Our target is a gamma-glutamylcyclotransferase family protein from Clostridium, possibly just one domain of it, with this sequence: MKKKLYIAYGSNMNKQQMQNRCPDAEMVGVAELPNYQLQFRRVLTIVPCPGCSVPIAVWRISSKDEANLDVYEGYPSFYRKEQRSIHFSDGSTHSGMIYLMNGGFIAPPSVHYFNIVEQGYRDFDLNISPLKEALQSSLLEKKSSLQCDFQYGV

Our starting design is a minibinder of 93 residues: GSEGLTEEQIEEIARKTADKMVAKLKELFPDVPEETLERMRRALAKGMRKLLNIMPYYHAFDRMGLVYDMIVQALQNGDEDWLDEILKTLENL

The two are predicted to dock like this:
């Protein structure tokens, strides 16, 4: 069965979480996705941003791994799938599948979610600045009266 | 990841979260038919139960918060097809 390349930019950069979600996954490498920036909508997506870039981790995943990810991501209604070019530092170019949000409002993540993503950056020794900028932007965003905070109450 | 939650605790959290979300949706969108609100309640509870069984509970709340925001957007825009897609995704988790 042929595995495919999967581009992670959020919590699935965390090696422990990927091992749990995608037992067949193999690490291929890290790269940057140009002309996008991270955006927190409680959890992460990326949006067009000319001149920006987003650090990514590239995994090779099985079809079983992809089925697991589809459940976690709520494909196709919460996140959609697209293909993006991956340009590794050795000059090679590949194509990988990426999940992109279909909606949501800018809103900060939980500390737990942020810590998981932050650990993913540390797992790959990546520049944390794009993640911190996305967090700061989410904290400065004016909340809509339509949003509601749902907290664990037990 | 249950994080030590019992099935009873998972069910209680899922029900309360769905009830709270639907109560807010009814407040914001008073013209939504009751049968649609009931479908939303059942779908949100089912989705939350599934997420609590497969991820840490704080992450499940973040995800369900995103789902709530998408439902708000669908209702705001009158996008019945997208609302149906969201609910089908929850129902089929």
């Amino acid at each position: 069965m042929k595995k495919k390349l999967y581009i992670a930019y959020g919590s699935n950069m965390n090696k422990q979480q990927m091992q749990n979600r995608c037992p067949d996954a193999e690490m291929v490498g890290v790269a940057e996705l140009p002309n996008y920036q991270l955006q927190f909508r409680r959890v992460l997506t990326i949006v067009p941003c000319p001149g920006c870039s987003v650090p990514i981790a590239v995994w090779r995943i099985s079809s079983k791994d992809e089925a697991n990810l589809d459940v976690y991501e709520g494909y196709p209604s919460f996140y959609r799938k697209e293909q993006r070019s991956i340009h590794f530092s050795d000059g090679s170019t590949h194509s990988g599948m990426i999940y992109l949000m279909n909606g949501g409002f800018i809103a900060p993540p939980s500390v737990h979610y942020f810590n998981i993503v932050e650990q993913g950056y540390r797992d790959f020794d990546l520049n944390i600045s794009p993640l911190k900028e996305a967090l700061q932007s989410s904290l400065l965003e004016k909340k809509s009266s339509l949003q509601c905070d749902f907290q664990y109450g037990v | 990841g249950s994080e030590g939650l019992t099935e009873e605790q998972i069910e209680e959290i899922a029900r309360k979260t769905a009830d709270k979300m639907v109560a807010k949706l009814k407040e914001l969108f008073p013209d939504v038919p009751e049968e649609t609100l009931e479908r939303m309640r059942r779908a949100l509870a089912k989705g939350m139960r599934k997420l609590l069984n497969i991820m840490p509970y704080y992450h499940a709340f973040d995800r369900m918060g995103l789902v709530y925001d998408m439902i708000v957007q669908a209702l705001q825009n009158g996008d019945e097809d997208w609302l149906d897609e969201i609910l089908k995704t929850l129902e089929n988790l």

Let's look at the site. On the target, one side offers Tyr72, Glu73, His112 and Tyr113. Loops supply Arg42, Phe78 and the stretch from Gly103 to Phe105, and near the end of the chain comes a run from Leu146 to Tyr152. The binder lays its third helix across this surface, with the first helix beside the target's Phe150 and the fourth beside its Phe78.

All the structures and binding outcomes here are predictions, with no affinity measurements behind them. In each trial a script makes replacements in the best binder so far, which we'll call the parent.

In trial 1, Pro56Asp and Val67Ile go into the starting design, and predicted binding is left essentially unchanged. Pro56, in the loop before the third helix, has no lasting contact with the target, whereas the aspartate hydrogen-bonds to the target's His112. Isoleucine at 67 rests against the target's Phe78, just as valine does. So a new hydrogen bond need not bring a net gain, and we keep the parent.

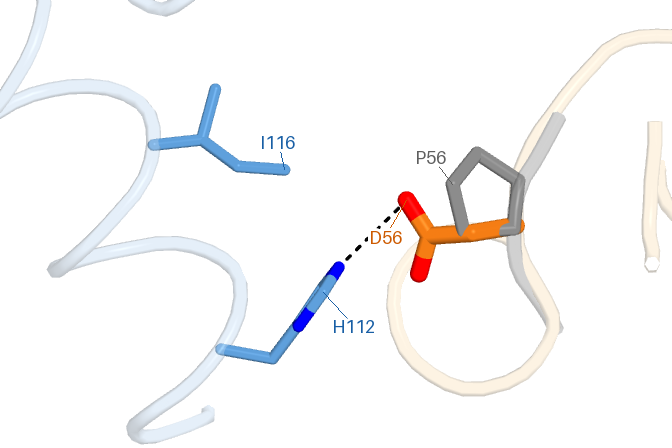
Pro56Asp beside the target's His112 and Ile116, with the old side chain in gray, the new one in orange and target residues in blue. In every panel, a dashed line is a polar contact in that particular model; a bond that most other predictions lack is treated as absent in the text.

In trial 2, Met21Phe and Leu28Asn have no appreciable effect on predicted binding. Both lie in the first helix. The methionine touches the target's Phe150, while the phenylalanine meets its Cys148 instead. Asparagine at 28 keeps the leucine's contact with the target's Leu146 despite being polar, which suggests that this spot is undemanding. The parent stays.

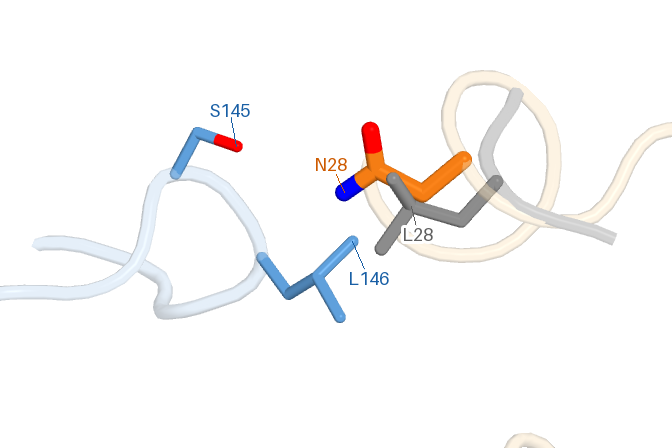
Leu28Asn near the target's Ser145 and Leu146.

For trial 3, the predicted outcome of Ile54Asp and Gly65Asn is an improvement. Ile54, in the second helix, lies against the target's Tyr72 and hydrogen-bonds to it through the backbone, and the aspartate gives up both interactions. Gly65, in the third helix, offers only a backbone hydrogen bond to the target's Arg42. Asparagine there fits against the target's Arg42 and Phe150 and hydrogen-bonds to the backbone of Phe150.

A small amide can both fill space and satisfy an exposed backbone group, so that is a plausible source of the gain, though we can't separate the two replacements. The binder's Arg63 also loses an unfavorable proximity to the target's Arg21. This design becomes the parent.

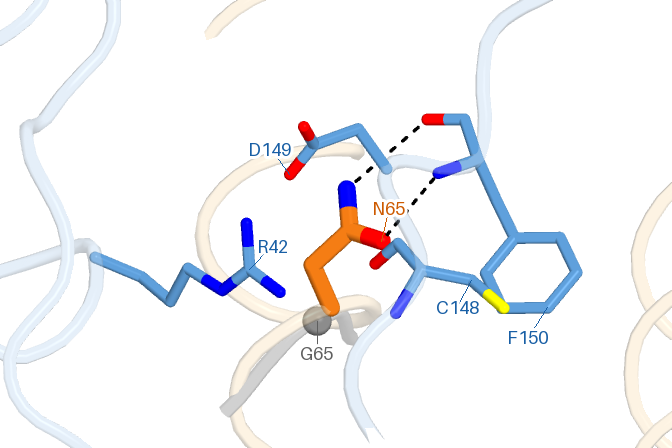
Gly65Asn among the target's Arg42, Cys148, Asp149 and Phe150.

In trial 4, grafting Glu85Tyr and Leu93Ile onto the new parent loosens its predicted grip. Glu85, in the fourth helix, only grazes the target's Ser77, and tyrosine makes fuller contact. At the binder's tip, isoleucine loses the leucine's faint touch on the target's Val71. Meanwhile the binder's Arg63 and Trp82 lose hydrogen bonds to the target backbone, at Tyr72 and Ser77 respectively. Perhaps the added bulk unsettles better interactions nearby. We leave both replacements behind.

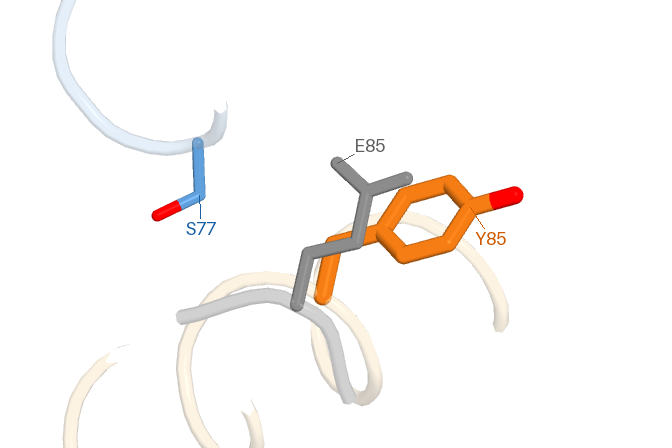
Glu85Tyr next to the target's Ser77.

When trial 5 introduces Arg63Tyr and Trp82His, predicted binding is weakened. Arg63, in the third helix, forms a salt bridge with the target's Glu73 and hydrogen-bonds to the backbone of Tyr72 and Glu73. Tyrosine reaches the target's Gly74 backbone and Phe78 instead, but has no positive charge to offer the glutamate. Trp82, in the fourth helix, covers the target's Asn102 and Gly103 and hydrogen-bonds to the backbone of Ser77, while the smaller histidine hardly reaches that surface. Either loss could matter, and the parent stands.

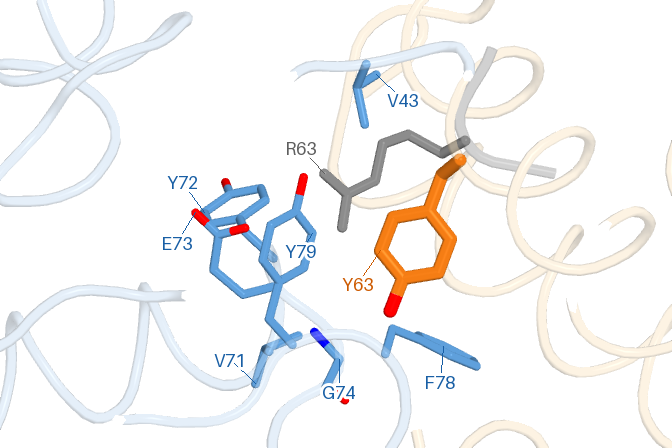
Arg63Tyr with the target's Val43, Val71, Tyr72, Glu73, Gly74, Phe78 and Tyr79.

In trial 6, Gln73Leu and Glu85Ile severely impair predicted binding. The variant can't be placed reliably on the target, so we have only the parent's contacts to reason from. The binder's Gln73, in the third helix, lies along the target's Gly103 and Phe105 and hydrogen-bonds to the backbone of Gly104. Glycines leave their backbone accessible, and leucine has no polar group to meet it. That may be the problem, although Glu85 has now been replaced in both this trial and another losing one. Neither replacement is kept.

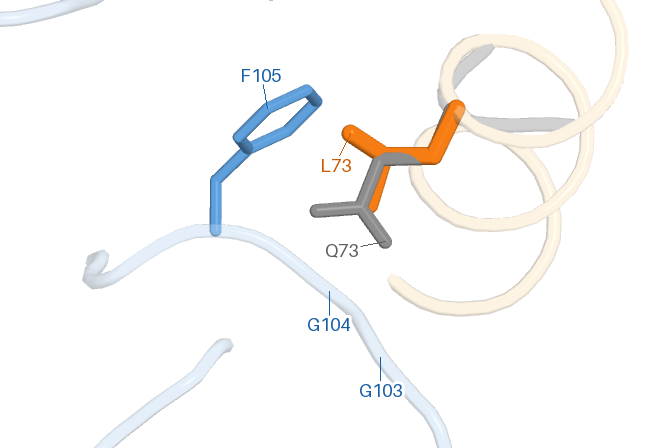
Gln73Leu laid onto the parent's pose, by the target's Gly103, Gly104 and Phe105.

The predicted outcome of trial 7, Leu66Lys with Leu93Ile, is a large loss, again without a dependable model of the complex. Leu66, in the middle of the third helix, nestles against the target's Arg42 and Met101. Lysine would bring a positive charge beside that arginine and into a partly greasy spot, a likely cost. Leu93 makes only marginal contact, but we can't rule out a contribution from its replacement. The parent remains.

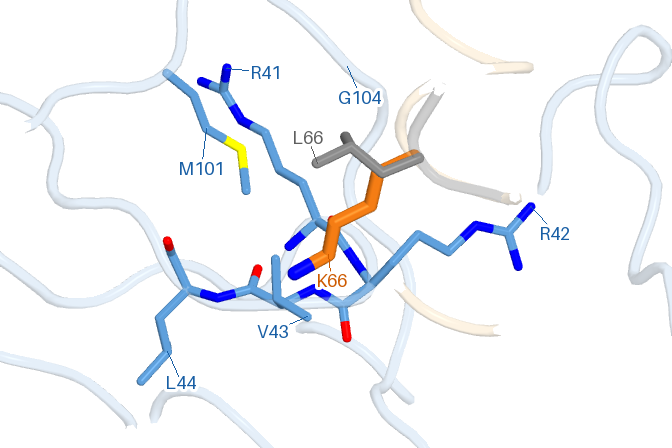
Leu66Lys laid onto the parent's pose, among the target's Arg41, Arg42, Val43, Leu44, Met101 and Gly104.

In trial 8, Leu66Ala and Glu80Thr leave the predicted grip about where it is. Alanine still touches the target's Arg42 but no longer reaches Met101. Position 80, in the fourth helix, stays clear of the target with either side chain. Set this beside the lysine, and position 66 seems to tolerate a smaller side chain much better than a positive one. With no gain, we keep the parent.

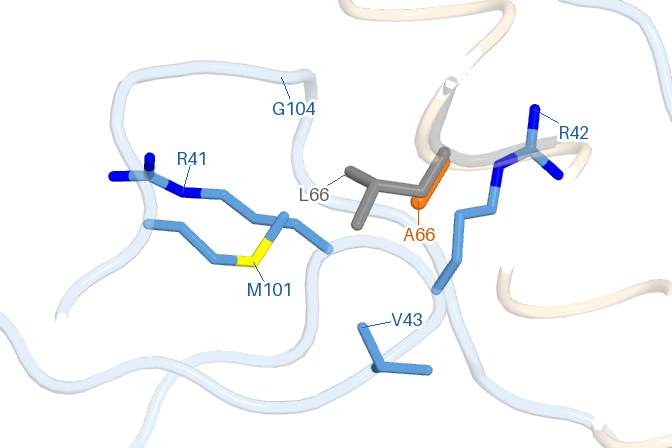
Leu66Ala near the target's Arg41, Arg42, Val43, Met101 and Gly104.

With Ile13Tyr and Met70Leu in trial 9, predicted binding is essentially unchanged. Tyrosine at 13, in the first helix, preserves the contact with the target's Tyr152 and adds a hydrogen bond to it. Met70, in the third helix, spans the target's Phe78, Met101 and Gly103, and the shorter, branched leucine misses Met101. A small gain may offset a small loss, or neither may matter much. The parent is retained.

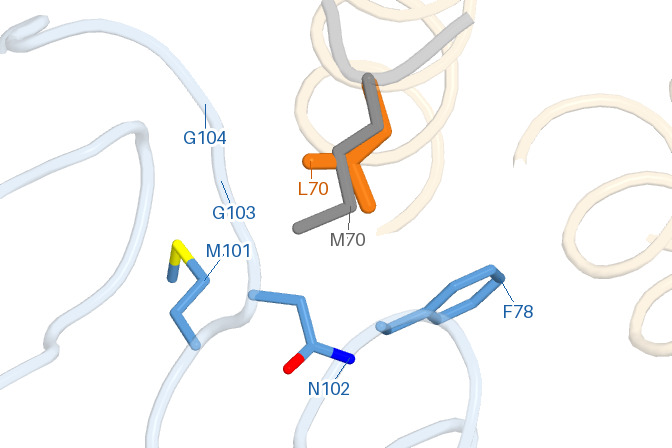
Met70Leu against the target's Phe78 and the stretch from Met101 to Gly104.

In trial 10, His59Tyr and Arg63Leu sharply impair predicted binding, and no trustworthy arrangement emerges. His59, early in the third helix, sits against the target's Tyr72 and Tyr113 and hydrogen-bonds to Tyr72, so a larger ring might crowd that space. Leucine at 63 can supply neither the salt bridge to the target's Glu73 nor the arginine's hydrogen bonds to the backbone. Both designs lacking Arg63 fare poorly, which suggests that it matters, though each carries a second change. We discard the pair.

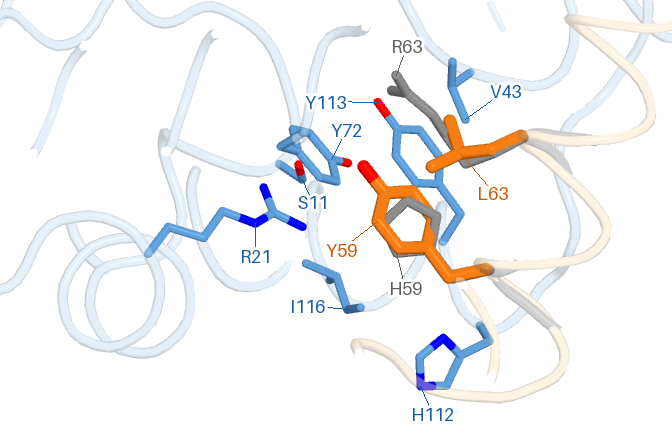
His59Tyr and Arg63Leu laid onto the parent's pose, with target residues including Arg21, Tyr72, His112 and Tyr113.

For trial 11, Leu28Met and Phe61Tyr produce no real change in predicted engagement. Methionine meets the target's Leu146 as leucine does. At 61, in the third helix, either ring lies along the target's Phe150, Gln151 and Tyr152, and tyrosine adds a hydrogen bond to the backbone of Tyr152. Elsewhere, the binder's Lys24 and His59 lose touch with the target's Phe150 and Tyr113 respectively, perhaps canceling any benefit. The parent stays.

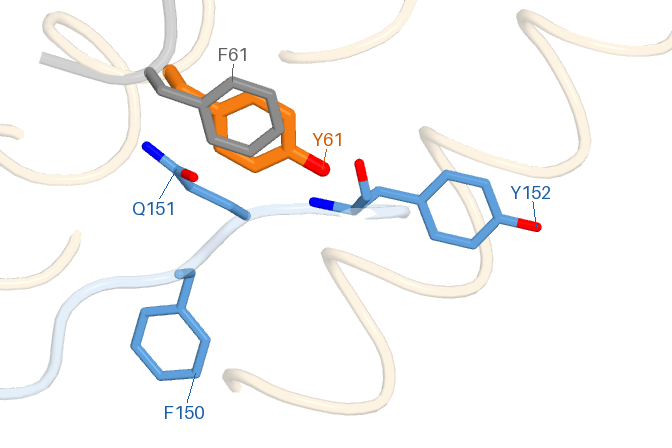
Phe61Tyr alongside the target's Phe150, Gln151 and Tyr152.

In trial 12, grafting on Leu51Tyr and Pro56Asp improves the predicted grip. Leu51, in the second helix, makes no lasting contact, and tyrosine just brushes the target's Phe78. In this parent, Pro56 already touches the target's His112, and aspartate does the same. The contacts don't explain the gain. Remember that Pro56Asp brought no net benefit in trial 1, with a different partner and parent, so we can't assign the credit. Both replacements carry forward into a new parent.

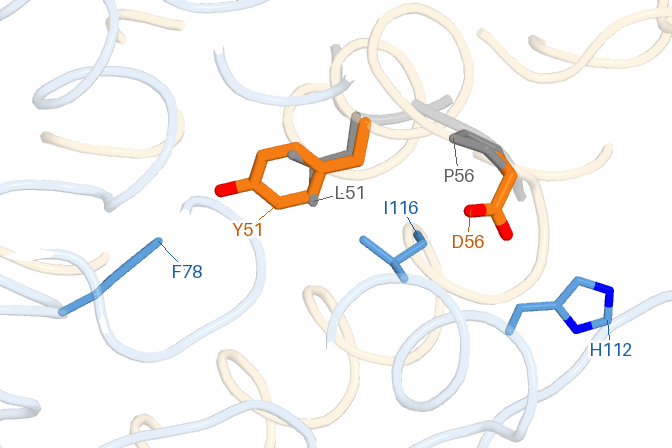
Pro56Asp and Leu51Tyr with the target's Phe78, His112 and Ile116.

When trial 13 introduces Ile10Lys and Lys24Arg, both in the first helix, predicted binding stays much the same. Position 10 doesn't engage the target before or after. Arginine at 24 keeps the lysine's contact with the target's Phe150, adds Cys148 and hydrogen-bonds to the backbone of Ser145. Those additions may be worth little where water competes for the same groups. We keep the parent.

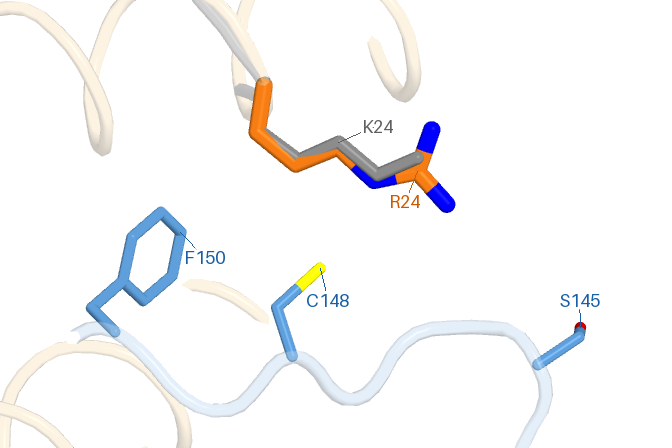
Lys24Arg near the target's Ser145, Cys148 and Phe150.

In trial 14, Lys24Arg and Met70Leu together greatly impair predicted binding, leaving the binder's placement uncertain. In the parent, Lys24 touches the target's Phe150, and Met70 its Phe78, Met101 and Gly103. Each replacement has already appeared in a neutral trial, so those contacts offer no clear explanation. Tolerance evidently can depend on the surrounding sequence, and this pair is dropped.

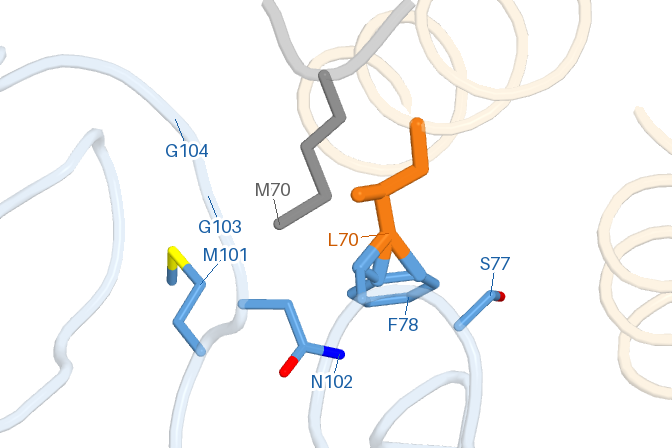
Met70Leu with the target's Ser77, Phe78 and the stretch from Met101 to Gly104.

The predicted outcome of Glu12His and Leu66Arg, in trial 15, is a large loss, with no reliable bound structure. Glu12, in the first helix, only skims the target's Tyr152. Arginine at 66 would put a long, positive side chain where leucine meets the target's Arg42 and Met101. This echoes the lysine result and, with alanine tolerated, points to charge or crowding as the likely trouble. The parent holds.

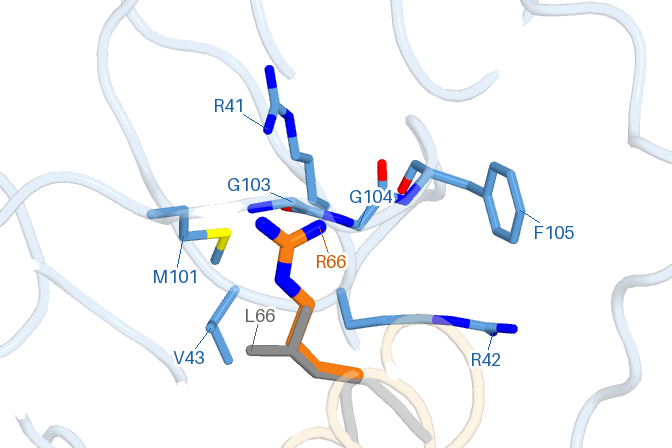
Leu66Arg laid onto the parent's pose, with target residues including Arg42, Val43, Met101 and Phe105.

In trial 16, Tyr57Leu and Met70Leu loosen the predicted grip a great deal. Tyr57, at the start of the third helix, rests against the target's Tyr152, and leucine loses that aromatic contact. Leucine at 70 again falls short of the target's Met101. The binder's His59 also comes away from the target's Tyr72 and Tyr113, suggesting a disturbance at that end of the helix. Since Met70Leu appears in both heavy losses and a neutral trial, we can't pin this on Tyr57Leu alone. Neither is kept.

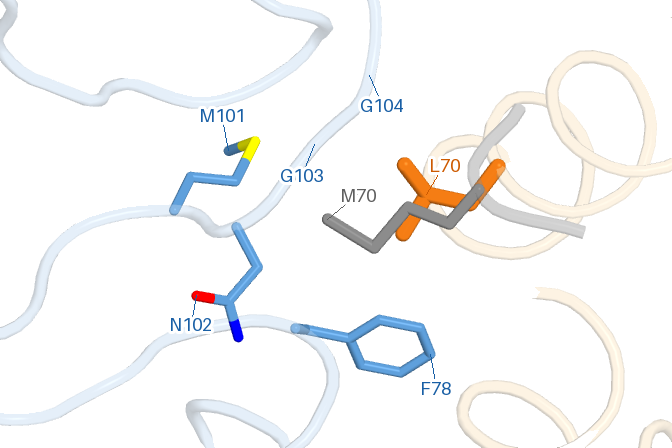
Met70Leu beside the target's Phe78, Met101, Asn102, Gly103 and Gly104.

When trial 17 introduces Asp62Glu and Asp69Tyr, both in the third helix, predicted binding is greatly weakened. Asp62 fits against the target's Pro109 and Ser110, hydrogen-bonding to the serine's side chain and backbone. The longer glutamate keeps only the side-chain bond and forms a salt bridge with the target's Arg42. Tyrosine at 69 surrenders the aspartate's own salt bridge to that arginine, while spreading onto the target's Ala107 and Gln147 and hydrogen-bonding to the backbone of Cys148. The binder's His59 also loses its hydrogen bond to the target's Tyr72. Broader contact apparently can't make up for the fit of the short acids, and we keep the parent.

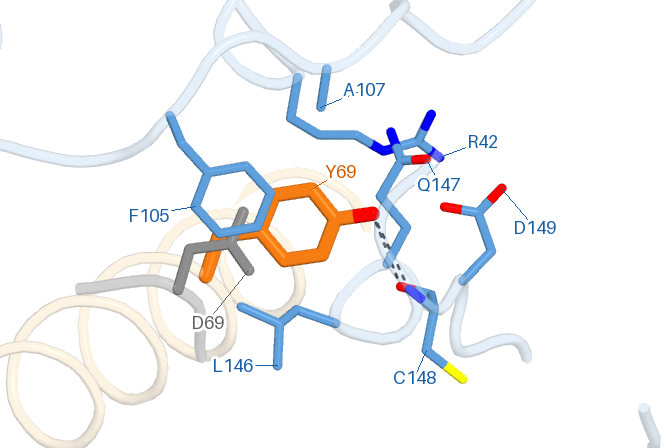
Asp69Tyr among target residues including Arg42, Phe105, Ala107, Gln147 and Cys148.

That leaves the design from trial 12 as the best overall. It carries Leu51Tyr, Ile54Asp, Pro56Asp and Gly65Asn, its interface is modelled with confidence, and it is predicted to bind far better than the starting design.

Here is its sequence: GSEGLTEEQIEEIARKTADKMVAKLKELFPDVPEETLERMRRALAKGMRKYLNDMDYYHAFDRMNLVYDMIVQALQNGDEDWLDEILKTLENL

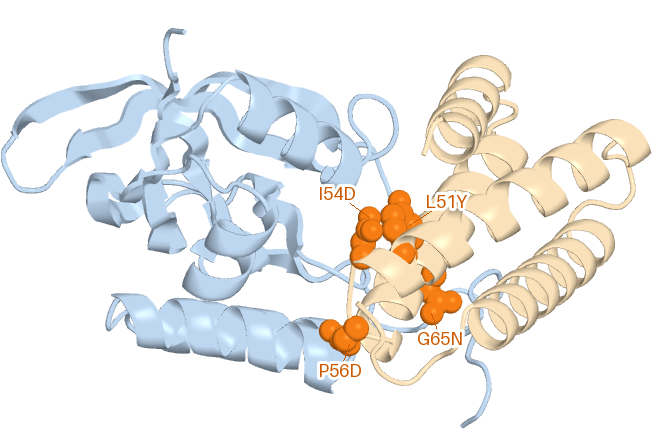
The whole final complex, with the target in pale blue, the binder in pale orange and the side chains that differ from the start as orange spheres.

So what does this target want? Bearing in mind that every replacement was tried in a pair, the predictions favor a third helix with well-matched polar side chains. That means short acids at 62 and 69 for the target's Ser110 and Arg42, arginine at 63 for its Glu73, and histidine at 59 for its Tyr72 and Tyr113. It also means amides at 65 and 73 for the target backbone at Phe150 and Gly104.

Around these, they favor aromatic rings at binder positions 57 and 61 against the target's Phe150-to-Tyr152 stretch, tryptophan at 82 over its Asn102 and Gly103, and nonpolar side chains around its Phe78, with methionine the safer choice at 70. Tyr51 and Asp56 are worth keeping together, though their role is unexplained. Position 66 does best uncharged, as leucine or alanine, while the first helix is often more forgiving. What the predictions warn against is a positive charge at 66 beside the target's Arg42, and trading well-placed salt bridges or hydrogen bonds for hydrophobic bulk.